The site on this galactose-binding like protein from Polyporales posed a mixed chemical problem: an antibody Fv had to cover nonpolar and aromatic side chains on β-strands while satisfying backbone groups and charged loops nearby. All structures and binding outcomes here came from computation, and none was measured.

Target sequence: MKSFFLLTSLAACALAQRMHIQAPTPGQTVSGNGTVTVELEQDPSLGPMRQTSVLIAIASCYDVCDQPDQWSPGTIVYNGGFDPEWNTSAPEKGHYQDFQVQLPGLQPGPIVFQVAHQYQVGGAELQPVFDYATVLVNVV

Starting Fv: VH: EVQLVQSGAEVKKPGSSVKVSCKASGYSITVAIMHWVRQAPGQGLEWIGEIFAFFGLPNYNQKFKDRATLTVDKSTSTAYMELSSLRSEDTAVYYCARGITYSNYYGAFDIWGQGTLVTVSS VL: DIQMTQSPSSVSASVGDRVTITCKASQGISNYLAWYQQKPGKSPKLLIYAANNLGSGVPSRFSDSGSGTDFTLTISSLQPEDFATYFCQQDFGFPFTFGGGTKVEIK

A model of the two together, with the target as the first chain:
């Protein structure tokens, strides 16, 4: 990570208000009818924010999944709140939430988890925004 | 082949609105983020906003949030950008562009439409 | 907003020259930087994304170095098709912002 010039304020500016998929990891193998843990970490906020929702979907890939050219439309597997918490039993982790996602009997092959995270930011007046993350995994 | 094809040039009066279309082909419009960017004559590029068509979620540059509306019609694979209360300084070429996805990264634009010139003059 | 400052605003060069273009962000943006090439009357074309990934079909003579706030696009041996305007863009924070551009023209 690049060095920070002001201890806390510049470090906070270097950390975007973005959600990251910590699990599954890229290329992880999963069972097509199993449960997959999706772990979402919320980066520290630079200003006021309020959580709204998280949508998790699965897109199938036909052959190559590195770009959306080959993705099929996603199937929603989670649609609900997001309440990331710091966990005293894992103090080295940031604020995160685990989601247990049941896969709907998928055929072997690559799939992409798509996560859209809607939240609100701003000073005097909160405005809705979203961020987006993906991870490719392999169904066996 | 992946393409973004935009509607034709428009001439508008101050105070009116314009709606630019962007038809996607060669991929499903719902799986990627669509961005809108403008370029005034002889000037640099300015990001207007983005929309994720699958969920219908837009983000706007705060400069435009009160005047810009981004939508997608999934059935026609067409994204739209509407800009209201037009002023002469809104004269620009308006582009739609598809965002790259790379693990936990998105934002760079790998496919661009041909651009739509919008001229605002009295 | 994160301000992106490009330099120089223009450069005159000959075929075969090594050309460097710098881009400076007003705050740290990690590696969330892209470069675009734009020819007159055409849409921008992606050259580099996430600071060190070449876009599809982009020749290896294009490269980027840097991270954080200071980035450099290098064209190792300028070709006739490389005379164009180049823009950097940060995608670290909203709104996404672009540099003012650098025109590379024939000496």
């Amino acid at each position: 990570m690049k060095s920070f010039f002001l201890l806390t304020s510049l470090a906070a500016c270097a950390l975007a208000q973005r959600m990251h998929i910590q699990a599954p990891t890229p290329g992880q193998t999963v069972s097509g009818n199993g449960t997959v843990t999706v772990e979402l970490e919320q980066d520290p906020s630079l200003g006021p924010m309020r959580q709204t929702s998280v949508l998790i979907a699965i897109a199938s890939c036909y052959d190559v999944c590195d770009q959306p050219d080959q993705w099929s439309p996603g199937t929603i597997v989670y649609n609900g709140g997001f309440d990331p918490e710091w966990n005293t039993s894992a103090p080295e982790k940031g604020h995160y939430q685990d989601f247990q996602v049941q896969l709907p009997g998928l055929q072997p092959g690559p799939i992409v988890f798509q996560v859209a995270h809607q939240y609100q930011v701003g000073g005097a007046e909160l405005q809705p925004v979203f961020d987006y993350a993906t991870v490719l995994v392999n169904v066996v | 082949e992946v393409q973004l094809v935009q509607s034709g040039a428009e001439v508008k009066k101050p105070g009116s609105s314009v709606k630019v279309s962007c038809k996607a082909s060669g991929y499903s419009i719902t799986v990627a983020i669509m961005h809108w960017v403008r370029q005034a004559p002889g000037q640099g590029l300015e990001w207007i906003g983005e929309i994720f068509a699958f969920f219908g979620l837009p983000n706007y540059n705060q400069k435009f949030k009160d005047r810009a509306t981004l939508t997608v019609d999934k059935s026609t694979s067409t994204a739209y950008m509407e800009l209201s209360s037009l002023r002469s300084e809104d004269t620009a070429v308006y582009y739609c562009a598809r965002g790259i996805t790379y693990s936990n990264y998105y934002g760079a634009f790998d496919i661009w439409g041909q651009g739509t010139l919008v001229t605002v003059s009295s | 907003d994160i301000q992106m400052t490009q330099s120089p605003s223009s450069v005159s060069a000959s075929v075969g020259d090594r050309v460097t273009i710098t881009c400076k962000a007003s705050q740290g943006i990690s590696n969330y930087l892209a470069w675009y090439q734009q020819k007159p009357g055409k849409s921008p074309k992606l050259l580099i994304y996430a600071a060190n990934n070449l876009g599809s079909g982009v020749p290896s003579r294009f490269s980027d170095s840097g991270s954080g706030t200071d980035f450099t696009l290098t064209i190792s041996s300028l070709q006739p098709e490389d005379f164009a305007t180049y823009f950097c863009q940060q995608d670290f924070g909203f709104p996404f912002t672009f540099g003012g551009g650098t025109k590379v023209e024939i000496k």

Binder residues carry HC (heavy chain) or LC (light chain), and unprefixed residues belong to the target. Numbering is sequential along each chain.

## Mutant 1

HC T101->I + HC Y106->Q altered two CDR-H3 residues that lay against Y132, the threonine also meeting W71 and T134. The pair seemed to hurt predicted binding badly. No reliable pose emerged, so the cost could have come from enlarging the threonine, losing the aromatic ring, or both.

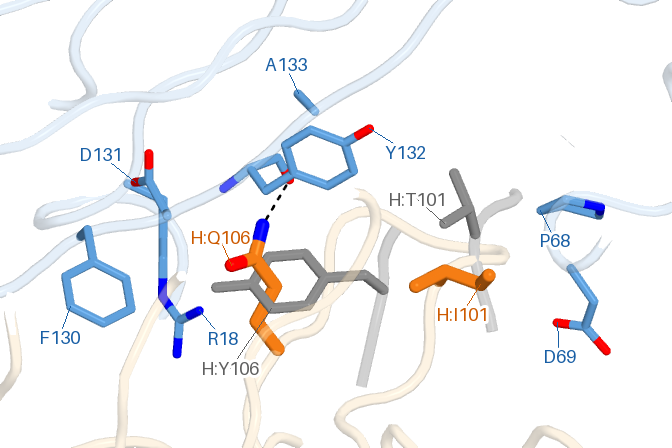
HC T101->I + HC Y106->Q near target P68, F130 and Y132, with old side chains gray, new ones orange and target residues blue. The close-ups each come from a single predicted structure, whose polar contacts are dashed; only those that persist from model to model count as bonds in the text.

## Mutant 2

HC N59->W + HC Y106->M replaced the tyrosine on Y132 and a CDR-H2 asparagine that touched V129 and F130 and hydrogen-bonded to the F130 backbone. The changes were predicted to be highly detrimental. The complex could not be placed with confidence. Tryptophan probably could not reproduce that bond, although the methionine may have contributed.

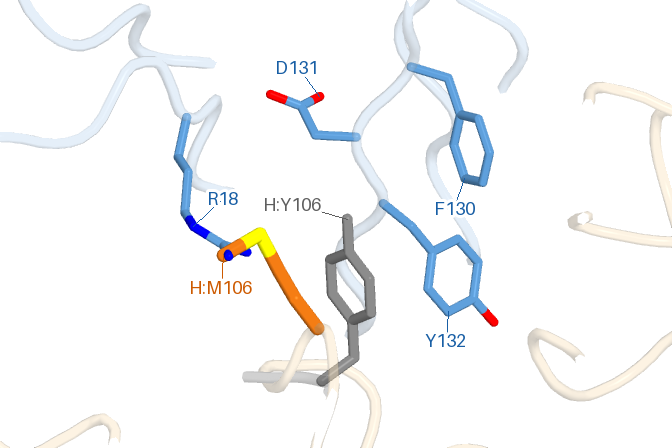
HC Y106->M laid onto the earlier pose, near target F130, D131 and Y132.

## Mutant 3

HC I100->A + HC T101->I changed CDR-H3 neighbours, the first grazing Q67 and the second contacting W71, Y132 and T134. In the model, they left the binder far worse at binding. No dependable pose was found. HC I101 had now appeared in two heavy losses, which made it a suspect without isolating it.

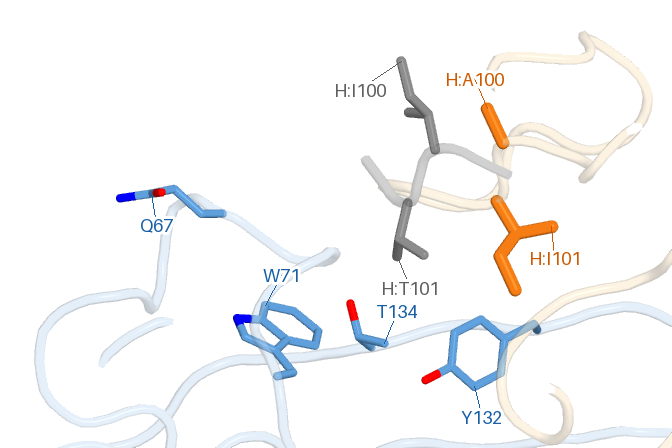
HC I100->A + HC T101->I near target Q67, W71, Y132 and T134.

## Mutant 4

HC I100->V + HC T101->S took one carbon each from the same residues, beside Q67 and against W71, Y132 and T134 respectively. According to the prediction, this mutant bound better, and it became the baseline.

The valine still only grazed Q67. The serine lay against P68 and W71, its backbone bonding to Q67, while HC S103 lost its backbone pairing with T134. A small polar residue may have let the loop settle more comfortably.

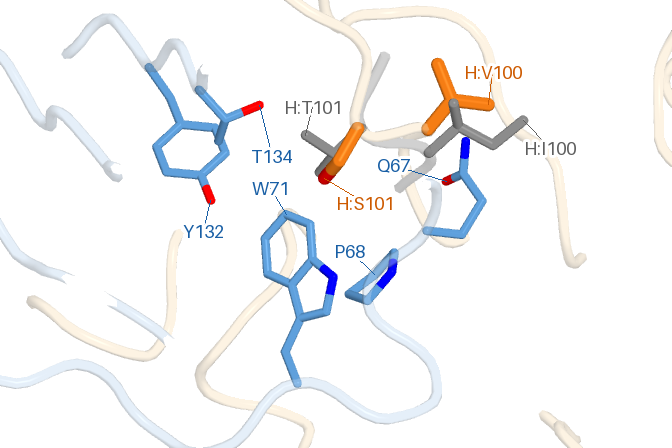
HC I100->V + HC T101->S near target Q67, P68, W71 and T134.

## Mutant 5

HC A32->W + HC Y106->F enlarged a CDR-H1 alanine resting on P68 and removed the hydroxyl from the tyrosine on D131 and Y132. The mutant was a much weaker predicted binder than the baseline. Its placement was uncertain. Crowding at P68 seemed plausible, but could not be separated from the missing hydroxyl.

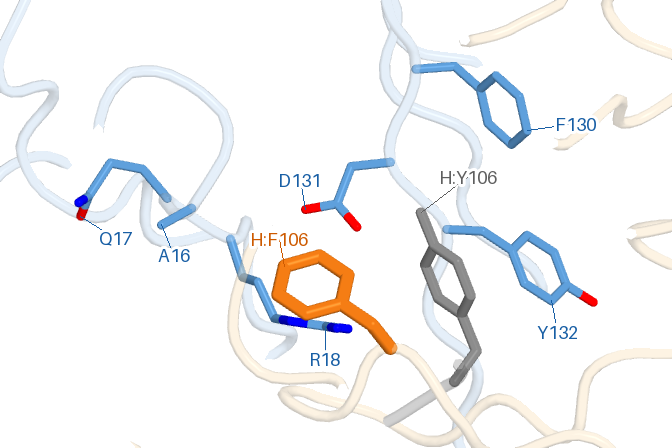
HC Y106->F laid onto the earlier pose, near target R18, D131 and Y132.

## Mutant 6

HC P58->T + HC A108->V involved a CDR-H2 proline that brushed F130 and a CDR-H3 alanine without lasting target contact. The predicted outcome was a gain of affinity, and both changes joined the baseline.

Neither new side chain added a contact. Elsewhere, the backbones of HC S101 and HC S103 gained hydrogen bonds to T134, while HC N104 let go of I21. The benefit was probably indirect, perhaps through loop shape.

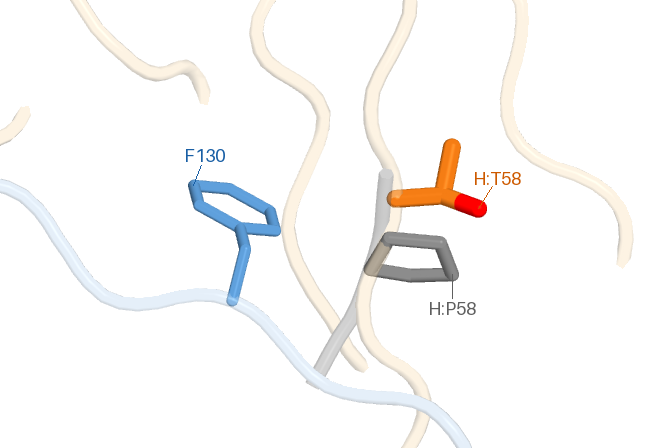
HC P58->T beside target F130.

## Mutant 7

HC V31->S + HC N104->H replaced a CDR-H1 valine on W71 and a CDR-H3 asparagine bonded to H20 and, through its backbone, R18. The pair seemed to hurt modelled binding.

Histidine kept those bonds, added one to the M19 backbone and reached A133, while HC F55 gained Y132. However, serine only skimmed P68 and W71, and the salt bridge from HC R98 to D69 disappeared. Those losses apparently outweighed the additions.

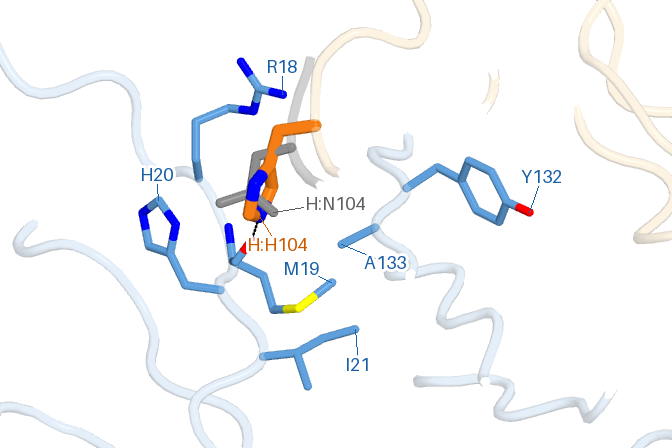
HC N104->H among target R18, M19, H20 and A133.

## Mutant 8

HC I33->W + HC S103->A changed a CDR-H1 residue seated on F130 and Y132 and a CDR-H3 residue paired by backbone with T134. The combination was predicted to be severely detrimental. No trustworthy pose remained. Because alanine can make the same backbone bonds, tryptophan's bulk seemed the likelier cause.

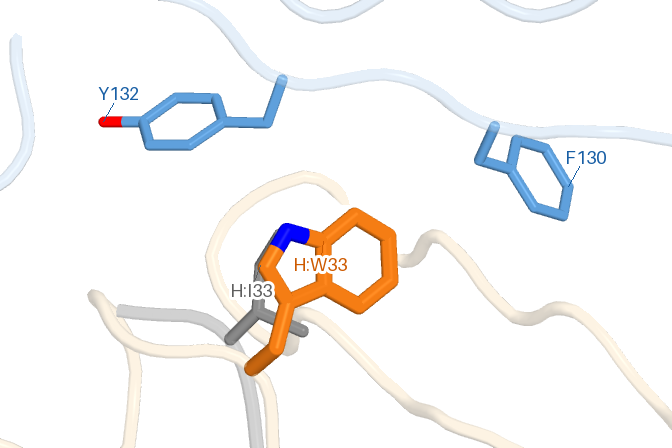
HC I33->W beside target F130 and Y132.

## Mutant 9

In HC Y106->L + LC G93->A, the outgoing tyrosine covered D131 and Y132 and by now bonded to the F130 backbone, while the CDR-L3 glycine hardly reached L15. The changes left the binder worse at binding in the model.

Leucine retained both packing partners and alanine settled against L15, but the hydrogen bond was gone. Nonpolar contact alone seemed an incomplete substitute for tyrosine.

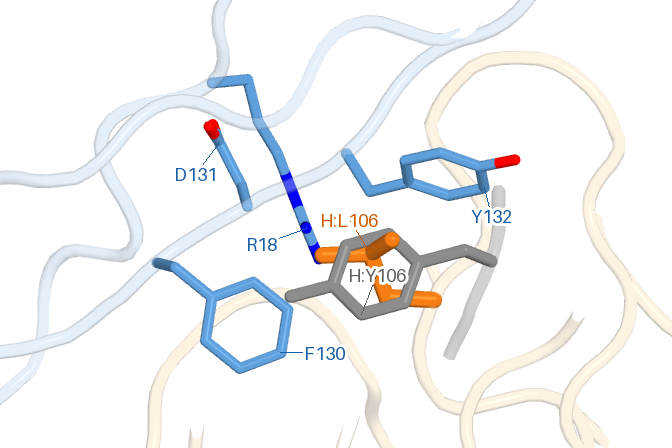
HC Y106->L near target F130, D131 and Y132.

## Mutant 10

HC Y106->I + LC F94->Y replaced the same tyrosine along F130, D131 and Y132, and a CDR-L3 phenylalanine on V129 and F130. By prediction, the mutant bound far worse than the baseline.

Both new residues made only glancing contacts. HC Q62 also left Q127, and HC N104 lost its bond to H20. Branched isoleucine may have fitted poorly, and the new hydroxyl may have been costly to bury.

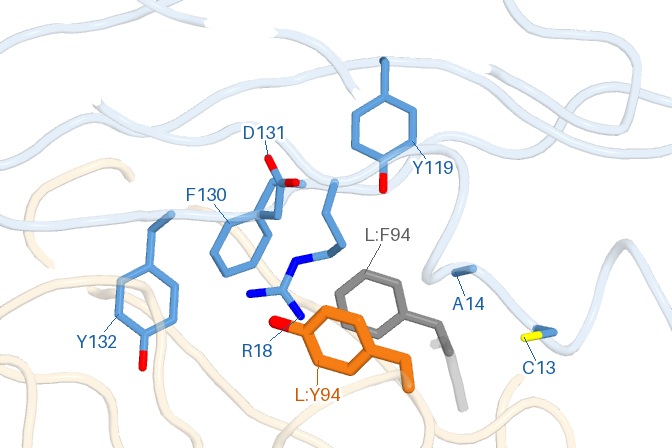
LC F94->Y near target A14, F130 and D131.

## Mutant 11

HC F54->R + HC R98->F removed a CDR-H2 ring from A57, G74 and I76, and a CDR-H3 arginine that touched P68 and ion-paired with D69. This was a far weaker computed binder. It found no convincing pose, which fitted putting a charge on a nonpolar patch while deleting a salt bridge.

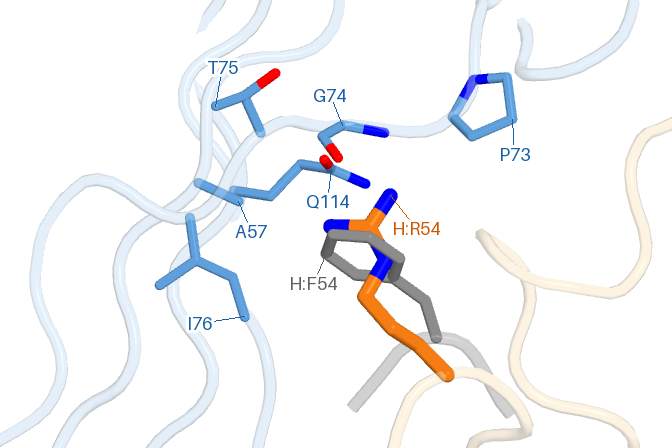
HC F54->R laid onto the earlier pose, near target A57, G74 and I76.

## Mutant 12

HC S28->N + LC F92->L changed two loosely engaged residues, one in CDR-H1 near P73 and one in CDR-L3 near A16 and R18. Predicted affinity rose, and this mutant became the baseline.

Asparagine now rested on P73 and leucine on A16. Closer fit at these edges may have outweighed two lost hydrogen bonds, from HC S103 to the T134 side chain and from HC N104 to H20.

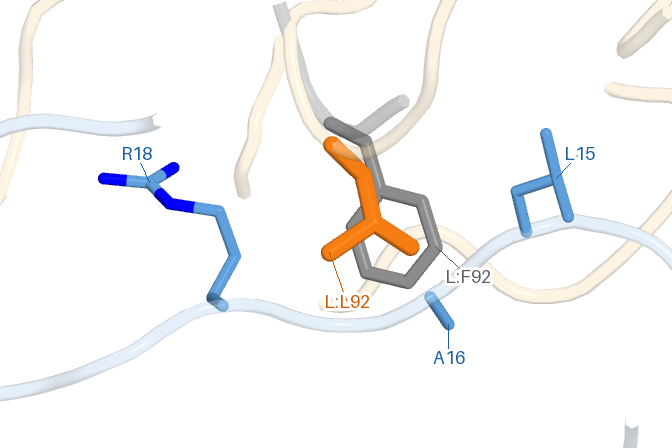
LC F92->L near target L15, A16 and R18.

## Mutant 13

HC L57->I + LC D91->P replaced a CDR-H2 leucine on Q118 and F130 and a CDR-L3 aspartate whose backbone bonded to R18. The pair seemed to damage predicted binding greatly.

Isoleucine kept its partners, but proline lost the bond and the pose shifted. New contacts formed with Q70, P68 and P128, while HC V2, HC A32 and HC E50 lost theirs. Proline's constrained backbone may have driven the movement.

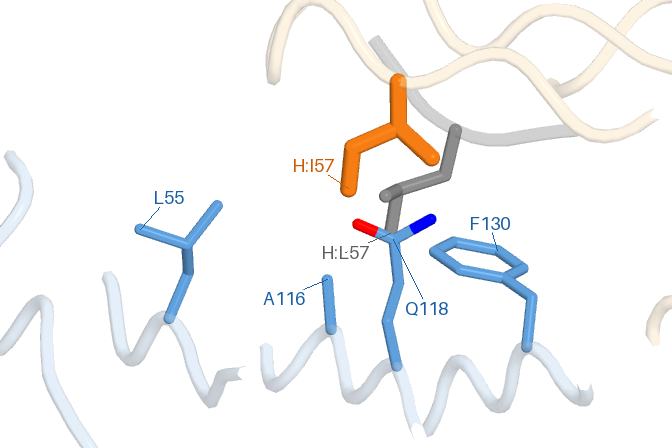
HC L57->I near target L55, Q118 and F130.

## Mutant 14

HC N59->L + HC S101->M replaced the asparagine bonded to the F130 backbone and the serine then lying on Y132. The changes were predicted to be strongly detrimental. No pose was well supported. Leucine's side chain could not make the bond, and methionine may have crowded CDR-H3.

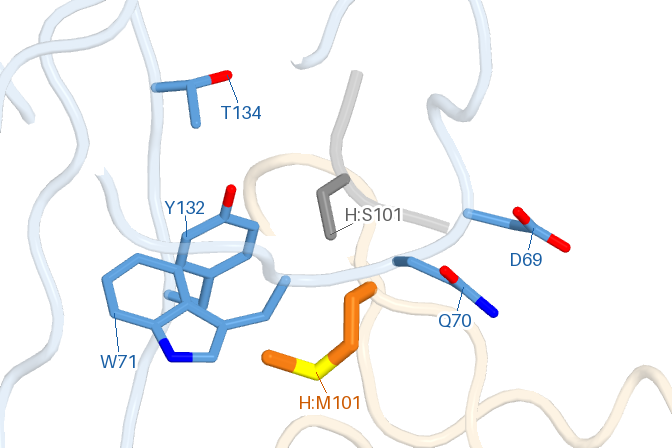
HC S101->M near target W71, Y132 and T134.

## Mutant 15

HC F52->Y + LC L92->F added a hydroxyl to the CDR-H2 ring on F130 and Y132 and reverted the leucine on A16. In the model, the binder was left much worse at binding.

Tyrosine kept its packing and bonded to Q114 and Y132, while phenylalanine met L15 and A16. However, HC N28 and HC V31 lost P73, and HC F55 traded Q114 for I76. These contacts did not fully explain so large a drop.

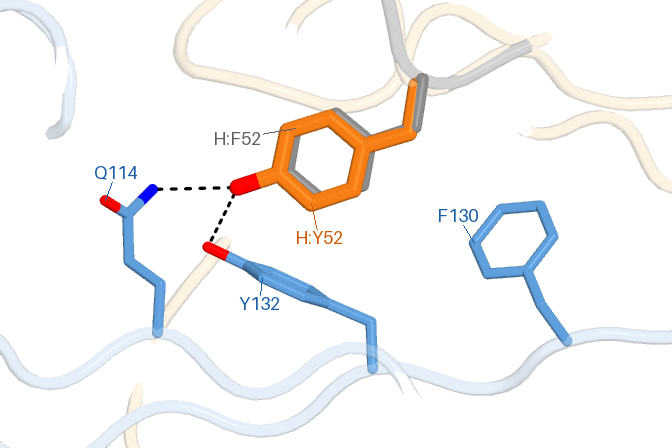
HC F52->Y among target Q114, F130 and Y132.

## Mutant 16

HC F55->H + HC Y102->S changed a CDR-H2 ring covering L55, A57, Q114 and A116, and a CDR-H3 tyrosine that skimmed D66, Q67 and T134. According to the prediction, the mutant bound far worse.

The Fv adopted a different pose, with histidine brushing S45 and L46 and serine bonding to D83. The more polar ring had probably weakened a hydrophobic anchor, though it was not tested alone.

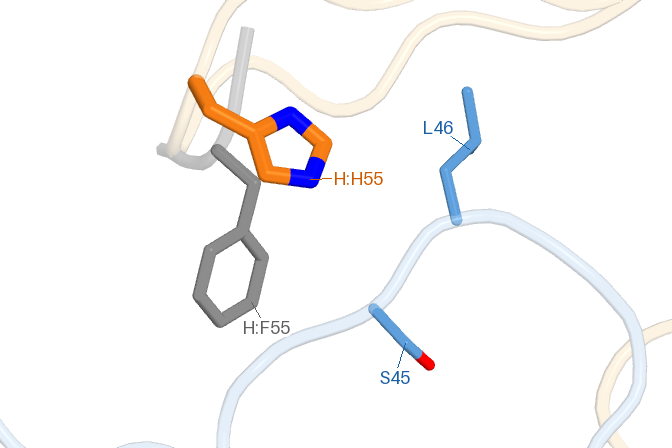
HC F55->H near target S45 and L46, with the old binder laid onto the new pose.

## Final design and target preferences

Mutant 12 was the best overall, with far better predicted binding than the start. It carried HC S28->N + HC P58->T + HC I100->V + HC T101->S + HC A108->V + LC F92->L.

Final Fv: VH: EVQLVQSGAEVKKPGSSVKVSCKASGYNITVAIMHWVRQAPGQGLEWIGEIFAFFGLTNYNQKFKDRATLTVDKSTSTAYMELSSLRSEDTAVYYCARGVSYSNYYGVFDIWGQGTLVTVSS VL: DIQMTQSPSSVSASVGDRVTITCKASQGISNYLAWYQQKPGKSPKLLIYAANNLGSGVPSRFSDSGSGTDFTLTISSLQPEDFATYFCQQDLGFPFTFGGGTKVEIK

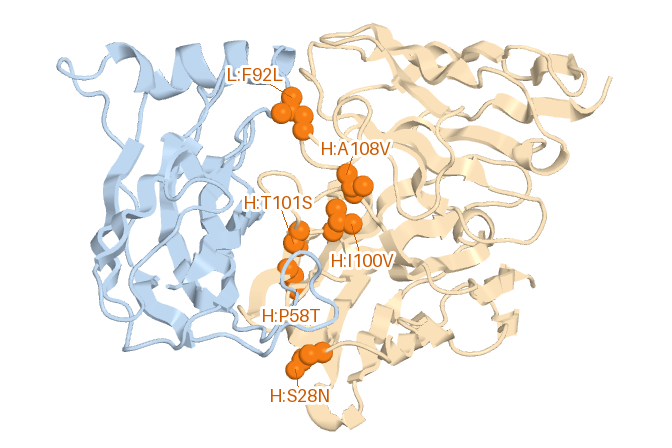
The final complex, with the target pale blue, the binder pale orange and side chains that differ from the start as orange spheres.

The predictions favored a nonpolar core: HC I33, HC F52, HC L57 and LC F94 around the F130 and Y132 patch, with HC F54 and HC F55 covering L55, A57, I76 and A116. Around it, they favored HC N59 and HC Y106 bonding to the F130 backbone, HC S103 pairing with T134, positive HC R98 opposite D69, and the LC D91 backbone engaging R18. Small HC S101 and modestly sized edge residues (HC N28, HC V31 and LC L92) completed the fit.

Because changes came in pairs, individual preferences remained inferences. The predictions argued against extra bulk at HC 32, HC 33 and HC 101, added polarity on the core phenylalanines, proline at LC 91, and replacing HC N59, HC R98 or HC Y106. They favored modest changes in the surrounding loops that left the aromatic core intact.